User: The target is a CdiI immunity protein domain-containing protein from Pseudomonadaceae.

Target sequence: MGVLEVCLDVLEIRNWISEKLMLIRSDISKEAFSDISHYMTHGEYEMAFEYLLLEVMDLKLNEKFIDGEVVEIAVCLGLDRDYHYDENFWQRLSSIWGRILYEVAES

Starting binder: MNLDDEEDRLLFIKQVHKHAGSMLYNLKKAGISKKNLSEDEKIEILRKGMNKALKDYGLESASDEVFRMAFDYVFVD

Backbone model:
């Protein structure tokens, strides 16, 4: 964190996604769970992460992800400057997460 | 990019997966589950994804074997 170019380890990102996927497993469809899991087993974590967070934002599950690492992981995966599913992903994520983290800090 | 090379072929198939995955995601958002797609619809989606990947790498075509490998990669868990 002392350098702007330092990113989380790939293993840490994989573990983070796996934990959060299990956290919302009962809230998402079997198809969504299967799709994200498919990307995880193929090592395509940027696809898995974007899909996961789109499910979270679309289903209004943001409160289960009061976690300071969401934006940092997105940047590490290049999702601040590219996308795979939704051209508005970064705009949505950064806006929503900025609001959530601000509200937590105020509480 | 040489599709006879195993490492290059995997990179190519991953690129096909990205393009096909984007199309499948958009269908899901429109209420169309990939499990309800006909075989012809799946083939069309993969063909479109493969065409985009071919353009990404400046390739003209891929063999039926590569197409089947990519199809399995995208649609078979």
């Amino acid at each position: 964190m002392g350098v702007l170019e330092v990113c989380l380890d790939v293993l840490e990102i994989r573990n983070w996604i796996s934990e959060k996927l299990m956290l919302i497993r009962s809230d998402i469809s079997k198809e969504a769970f299967s799709d994200i899991s498919h990307y995880m087993t193929h090592g395509e974590y940027e696809m898995a992460f974007e899909y996961l967070l789109l499910e979270v934002m679309d289903l209004k599950l943001n409160e289960k992800f009061i976690d300071g690492e969401v934006v940092e992981i997105a940047v590490c995966l290049g999702l601040d400057r590219d996308y795979h599913y939704d051209e508005n992903f970064w705009q949505r994520l950064s806006s929503i997460w900025g609001r959530i983290l601000y509200e937590v800090a105020e509480s | 990019m040489n599709l006879d090379d195993e490492e290059d072929r995997l990179l190519f198939i991953k690129q096909v997966h990205k393009h096909a995955g984007s199309m499948l995601y958009n269908l899901k958002k429109a209420g169309i589950s990939k499990k309800n797609l006909s075989e012809d619809e799946k083939i069309e989606i993969l063909r479109k994804g493969m065409n985009k990947a071919l353009k990404d790498y400046g390739l003209e075509s891929a063999s039926d074997e590569v197409f089947r490998m990519a199809f399995d990669y995208v649609f078979v868990d």

Every structure and outcome here is a computed prediction, with nothing measured in a lab.

Is the binder variant with K28I and V74L a gain or a loss for binding?

Expert: A predicted loss, so the starting design remains the parent. Binder K28, in helix 1, rests against target Y51 and forms a salt bridge with E55, while binder V74, in helix 3, only grazes target H38. The variant cannot be placed reliably on the target, possibly because isoleucine has no charge to pair with E55.

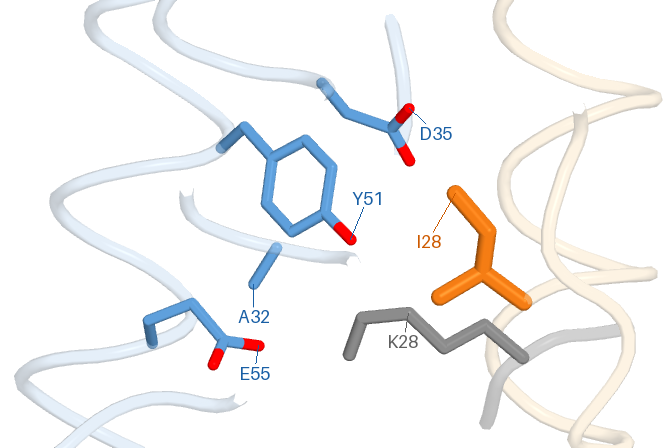
Binder K28I near target A32, D35, Y51 and E55, with the old side chain gray, the new one orange and target residues blue. Here and below, any dashes link polar atoms that lie close in one sampled model; the description keeps to bonds found in a majority of the models.

User: Assess whether G21L with K28R damages binding.

Expert: It does; predicted binding suffers, and the parent stays. No dependable bound structure emerges. Arginine preserves the charge at 28, but binder G21, in helix 1, lies close to target Y39 and Y85, where a leucine may not fit.

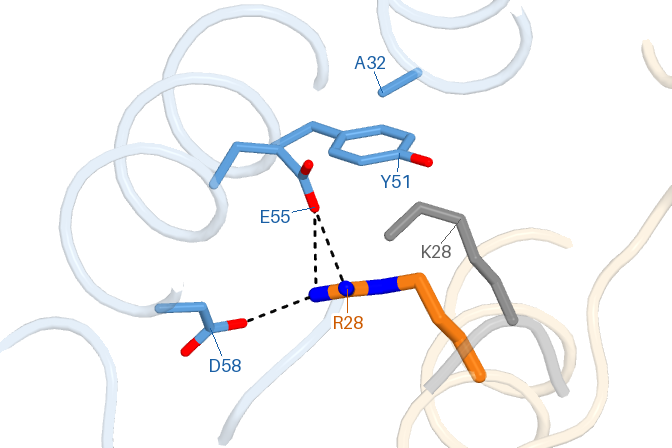
Binder K28R near target A32, Y51, E55 and D58.

User: Evaluate the effect of K14Y and K18Y on affinity.

Expert: Predicted affinity decreases sharply, so neither is kept. In the parent's helix 1, K14 lies against target E44, and K18 against target M47 and H84. The variant's placement is uncertain, but bulky, neutral rings probably suit this acidic area less than flexible, positive lysines.

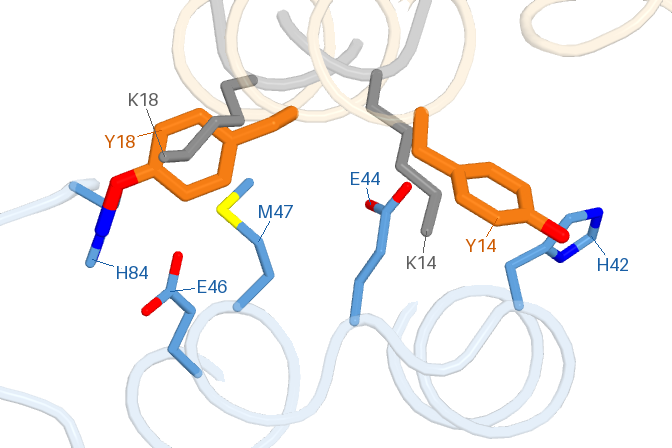
Binder K14Y and K18Y near target H42, E44, E46, M47 and H84.

User: Is K28R with N51D a gain or a loss?

Expert: A predicted gain, and this becomes the parent. Binder R28 keeps lysine's contacts with target Y51 and E55, adding a hydrogen bond to Y51 and packing against E31. Arginine's broad charged tip can engage several partners at once, which may explain the gain. Binder position 51, in helix 2, has no lasting contact before or after, though its contribution cannot be separated out.

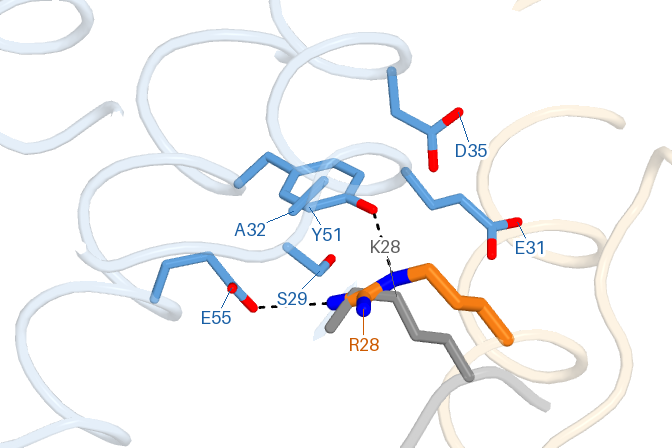
Binder K28R near target E31, D35, Y51 and E55.

User: Do K14I, I32V, V74I and V76E together damage binding?

Expert: They do; modelled binding suffers, and the parent stands. Binder I14 still touches target E44 but loses lysine's salt bridge to it and hydrogen bond to the H42 backbone. Binder position 74 also loses a backbone hydrogen bond to target H38, which the new E76 only brushes. Loop position 32 makes no steady contact. A new bond from binder Y73 to target H42 apparently cannot compensate.

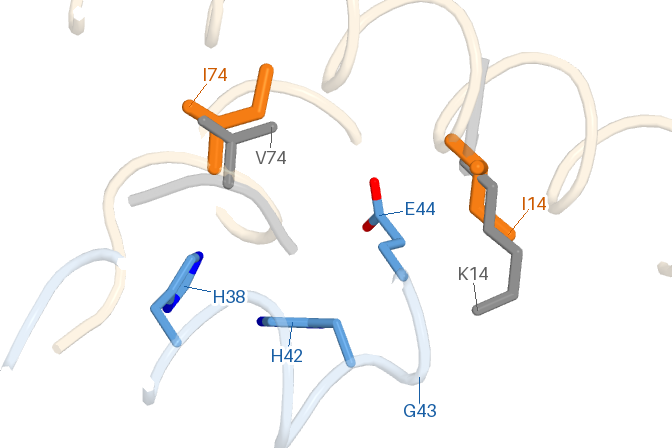
Binder K14I and V74I near target H38, H42, G43 and E44.

User: How do G21F, R28H, Y73N and D77K affect affinity?

Expert: Computed affinity falls steeply, and all are dropped. With no reliable complex, the reasons are inferences. Phenylalanine may crowd position 21, mostly neutral histidine is a poor partner for target E55, and asparagine lacks the reach of binder Y73, which spans from helix 3 to target H42 and E44. The binder's terminal D77 has little contact to lose.

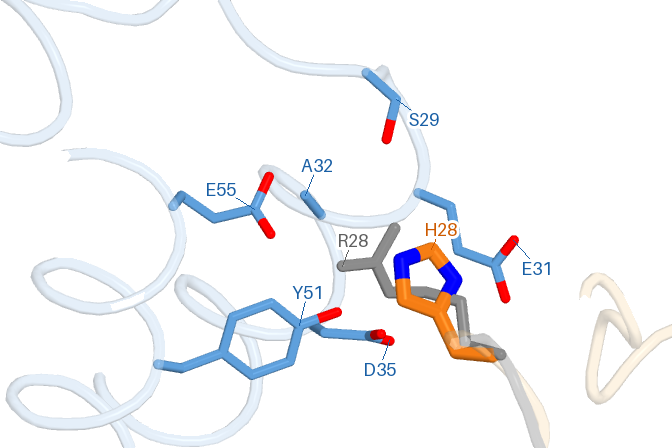
Binder R28H, overlaid on the parent's pose, near target E31, D35, Y51 and E55.

User: Is the variant with H17M, R28K, Y73Q and D77E a gain or a loss?

Expert: A loss, by prediction, so the parent is unchanged. Packing largely survives, but hydrogen bonds disappear: from binder H17 (helix 1) and Y73 to target E44, from binder R28 to target Y51, and from binder K14 to target H42. New bonds from binder E77 to target S34 and from the binder's Q73 backbone to target H38 seem insufficient replacements.

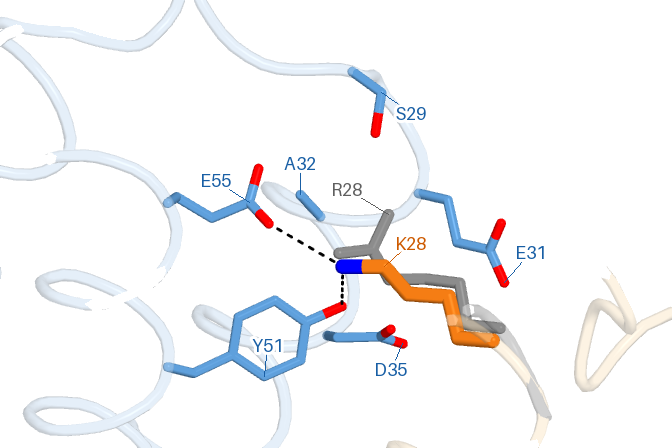
Binder R28K near target E31, D35, Y51 and E55.

User: Assess whether K18T with K34N damages binding.

Expert: It does; binding is expected to weaken, and neither carries forward. Binder T18 still meets target M47 and H84 but loses the salt bridge to E46. In the binder's loop, N34 trades a bridge with target D35 for a backbone hydrogen bond to E31. Binder K14 also loses its bridge to target E44, so reduced charge pairing is a likely cause.

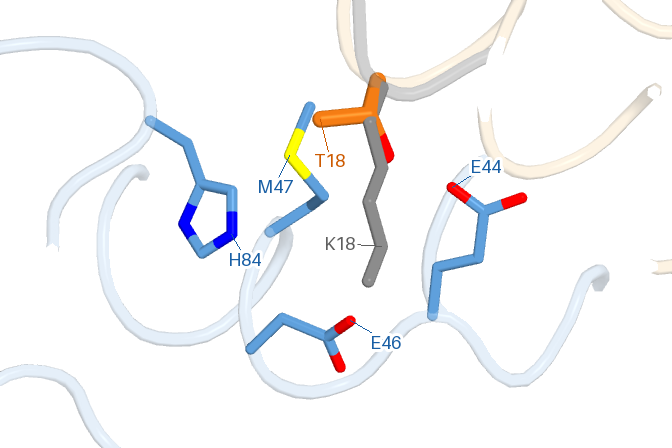
Binder K18T near target E44, E46, M47 and H84.

User: Evaluate the effect of K18L and G21A on affinity.

Expert: Predicted affinity decreases greatly, and the parent stays. Binder L18 fits against target M47 and H84 but cannot pair with E46. Binder A21 now presses on target Y39, while binder K14 and H17 lose their hydrogen bonds to target H42 and E44, respectively. Even a methyl group may nudge the helix, though the lost charge could matter as much.

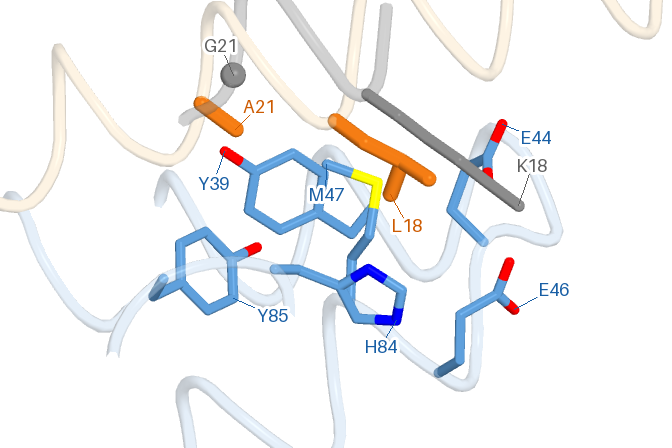
Binder K18L and G21A near target Y39, E46, M47, H84 and Y85.

User: Are V16A, K18R, A20V and D77N a gain or a loss?

Expert: A computed gain, making this the new parent. Binder R18 bridges to both target E44 and E46 and keeps M47, though not H84. Binder H17 gains packing and a hydrogen bond with target H38. Helix 1 positions 16 and 20 have no steady contact, and binder N77 only skims target H42. The richer polar network may be responsible, but no mutation is tested alone.

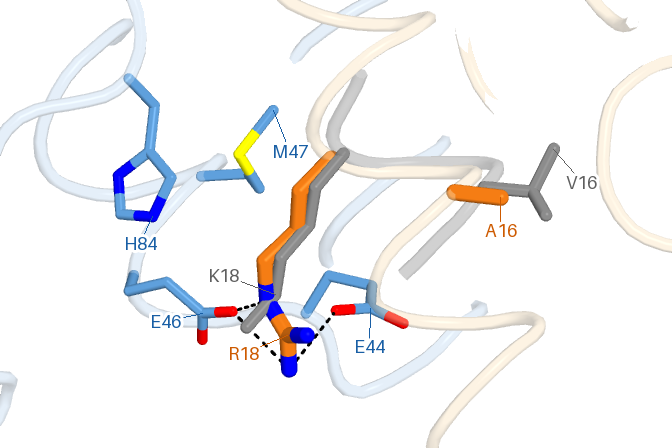
Binder K18R and V16A, with target E44, E46, M47 and H84.

User: Do K14N, H17I, R28H and N77Y damage binding?

Expert: They do; predicted binding suffers badly, and all are discarded. The variant finds no convincing position on the target. Binder position 77 is peripheral, but the other mutations plausibly remove salt bridges to target E44 and E55 and a hydrogen bond to H38.

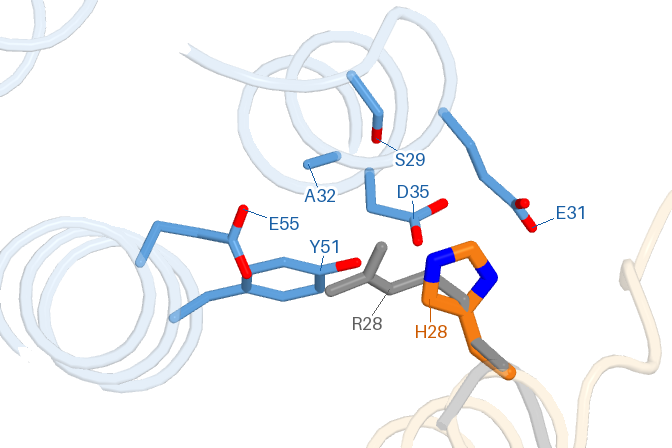
Binder R28H, superimposed on the parent's pose, near target E31, D35, Y51 and E55.

User: What do D8E and V74I do to affinity?

Expert: Modelled affinity increases, and both join the parent. Each adds one carbon while preserving the side chain's character. Binder position 8, in helix 1, still has no steady contact, and position 74 still just grazes target H38, so the contacts do not explain the gain.

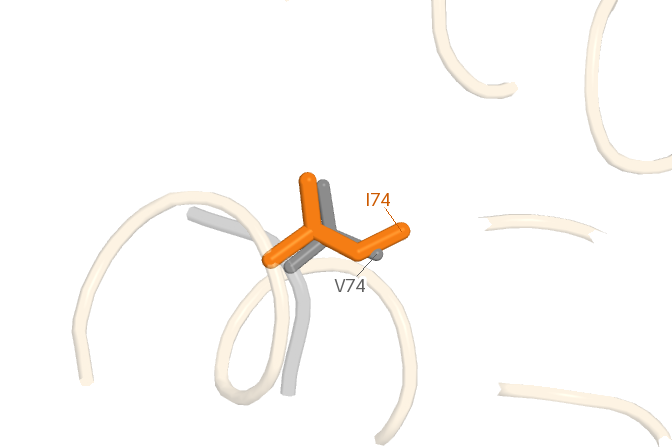
Binder V74I, with no target residue near enough to draw.

User: Is the variant with H17D, Y25L, N26D and I74L a gain or a loss?

Expert: A large predicted loss, so the parent holds. Binder D17 keeps a hydrogen bond to target H38 but stops packing against H38, Y39 and H42, and its negative charge probably repels nearby E44. Binder L25 retains target Y51 and Y85 but no longer reaches L54. Positions 26 and 74 have little contact either way. Although binder R28 picks up target A32, salt bridges from binder K14 and K29 to target E44 and D58 vanish.

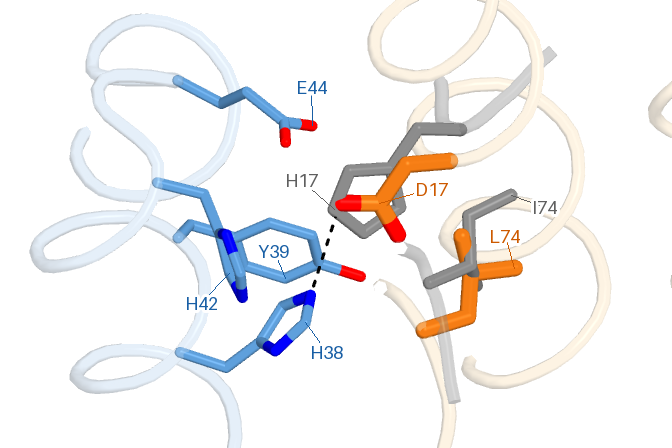
Binder H17D and I74L near target H38, Y39, H42 and E44.

User: Assess whether S22K, S33D, K34L and Y73H damage binding.

Expert: They do; computed binding suffers severely, and none is kept. Binder K22, in helix 1, touches target H84 but loses serine's bond to its backbone. The binder's loop residues 33 and 34 let go of target E31 and D35, plausibly because the loop becomes more negative. The shorter binder H73 holds target H42 but misses E44, and binder K14 loses its bonds to both. New links from binder R28 to target D35 and from binder I74 to target H38 appear too little.

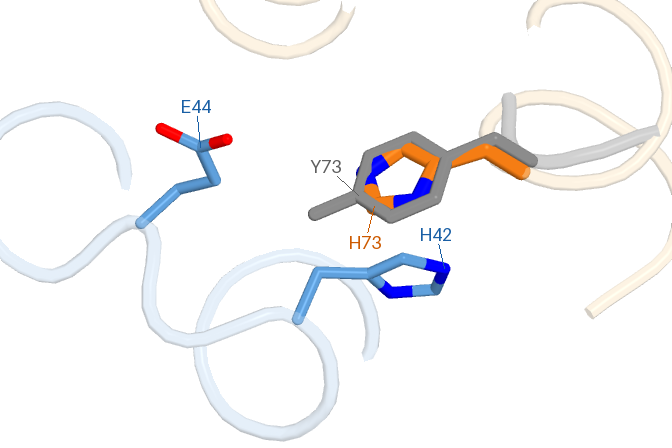
Binder Y73H near target H42 and E44.

User: Evaluate the effect of G21M and Y73H on affinity.

Expert: Expected affinity drops sharply, leaving the parent in place. No trustworthy arrangement emerges. Methionine may collide with target Y39, M47 and Y85, which border the binder's glycine, while histidine may again fall short of target E44.

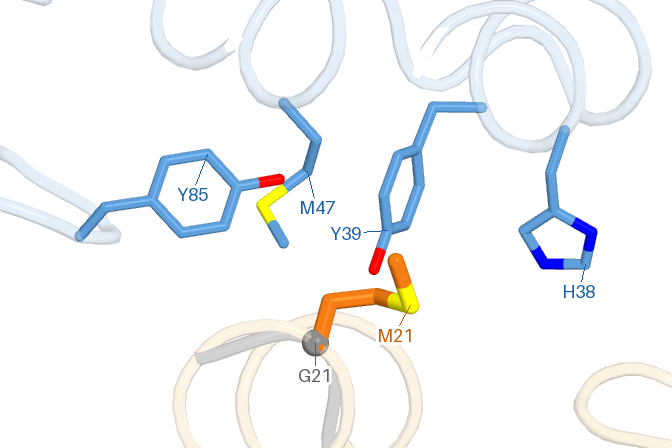
Binder G21M, overlaid on the parent's pose, near target H38, Y39, M47 and Y85.

User: Are K14R, S22D, K34Y and Y73R a gain or a loss?

Expert: A heavy predicted loss, and the parent is retained. The complex is too uncertain to read contacts from. Binder Y34 cannot form a salt bridge with target D35, D22 brings negative charge toward an acidic surface, and the arginines may not reproduce the bonds of binder K14 and Y73 to target H42 and E44.

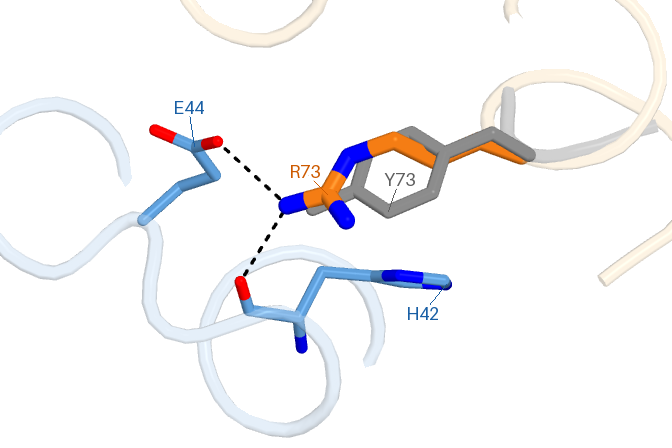
Binder Y73R near target H42 and E44.

User: Which design is best overall, and what does this target want?

Expert: The best carries D8E, V16A, K18R, A20V, K28R, N51D, V74I and D77N. It has a confidently modelled interface and is predicted to bind far better than the start.

Its sequence: MNLDDEEERLLFIKQAHRHVGSMLYNLRKAGISKKNLSEDEKIEILRKGMDKALKDYGLESASDEVFRMAFDYIFVN

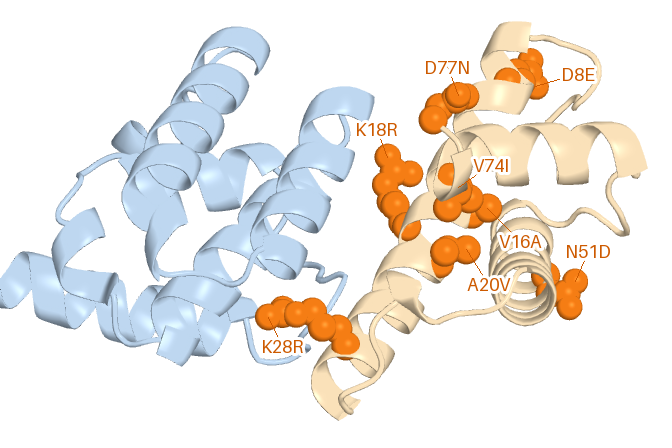
The final complex, with the target pale blue, the binder pale orange and side chains that differ from the start as orange spheres.

The predictions favor long, positive side chains along binder helix 1: K14 for target E44, R18 for E46, R28 for E55, and K29 for E55 and D58. Arginine at 18 and 28 appears in improved variants, always alongside other mutations.

They also favor rings that pack broadly: binder H17 and Y73 against target H42, both hydrogen bonding to E44, and binder Y25 against target Y51, L54 and Y85. The binder's small S22 and S33 bond to the target's H84 backbone and E31, respectively, while binder K34 pairs with target D35.

They argue against removing those positive charges, placing acids at binder positions 17, 22 or 33, replacing Y73, or enlarging G21. Every variant with a side chain at 21 fares worse, which suggests that the helix needs to lie close to the target there.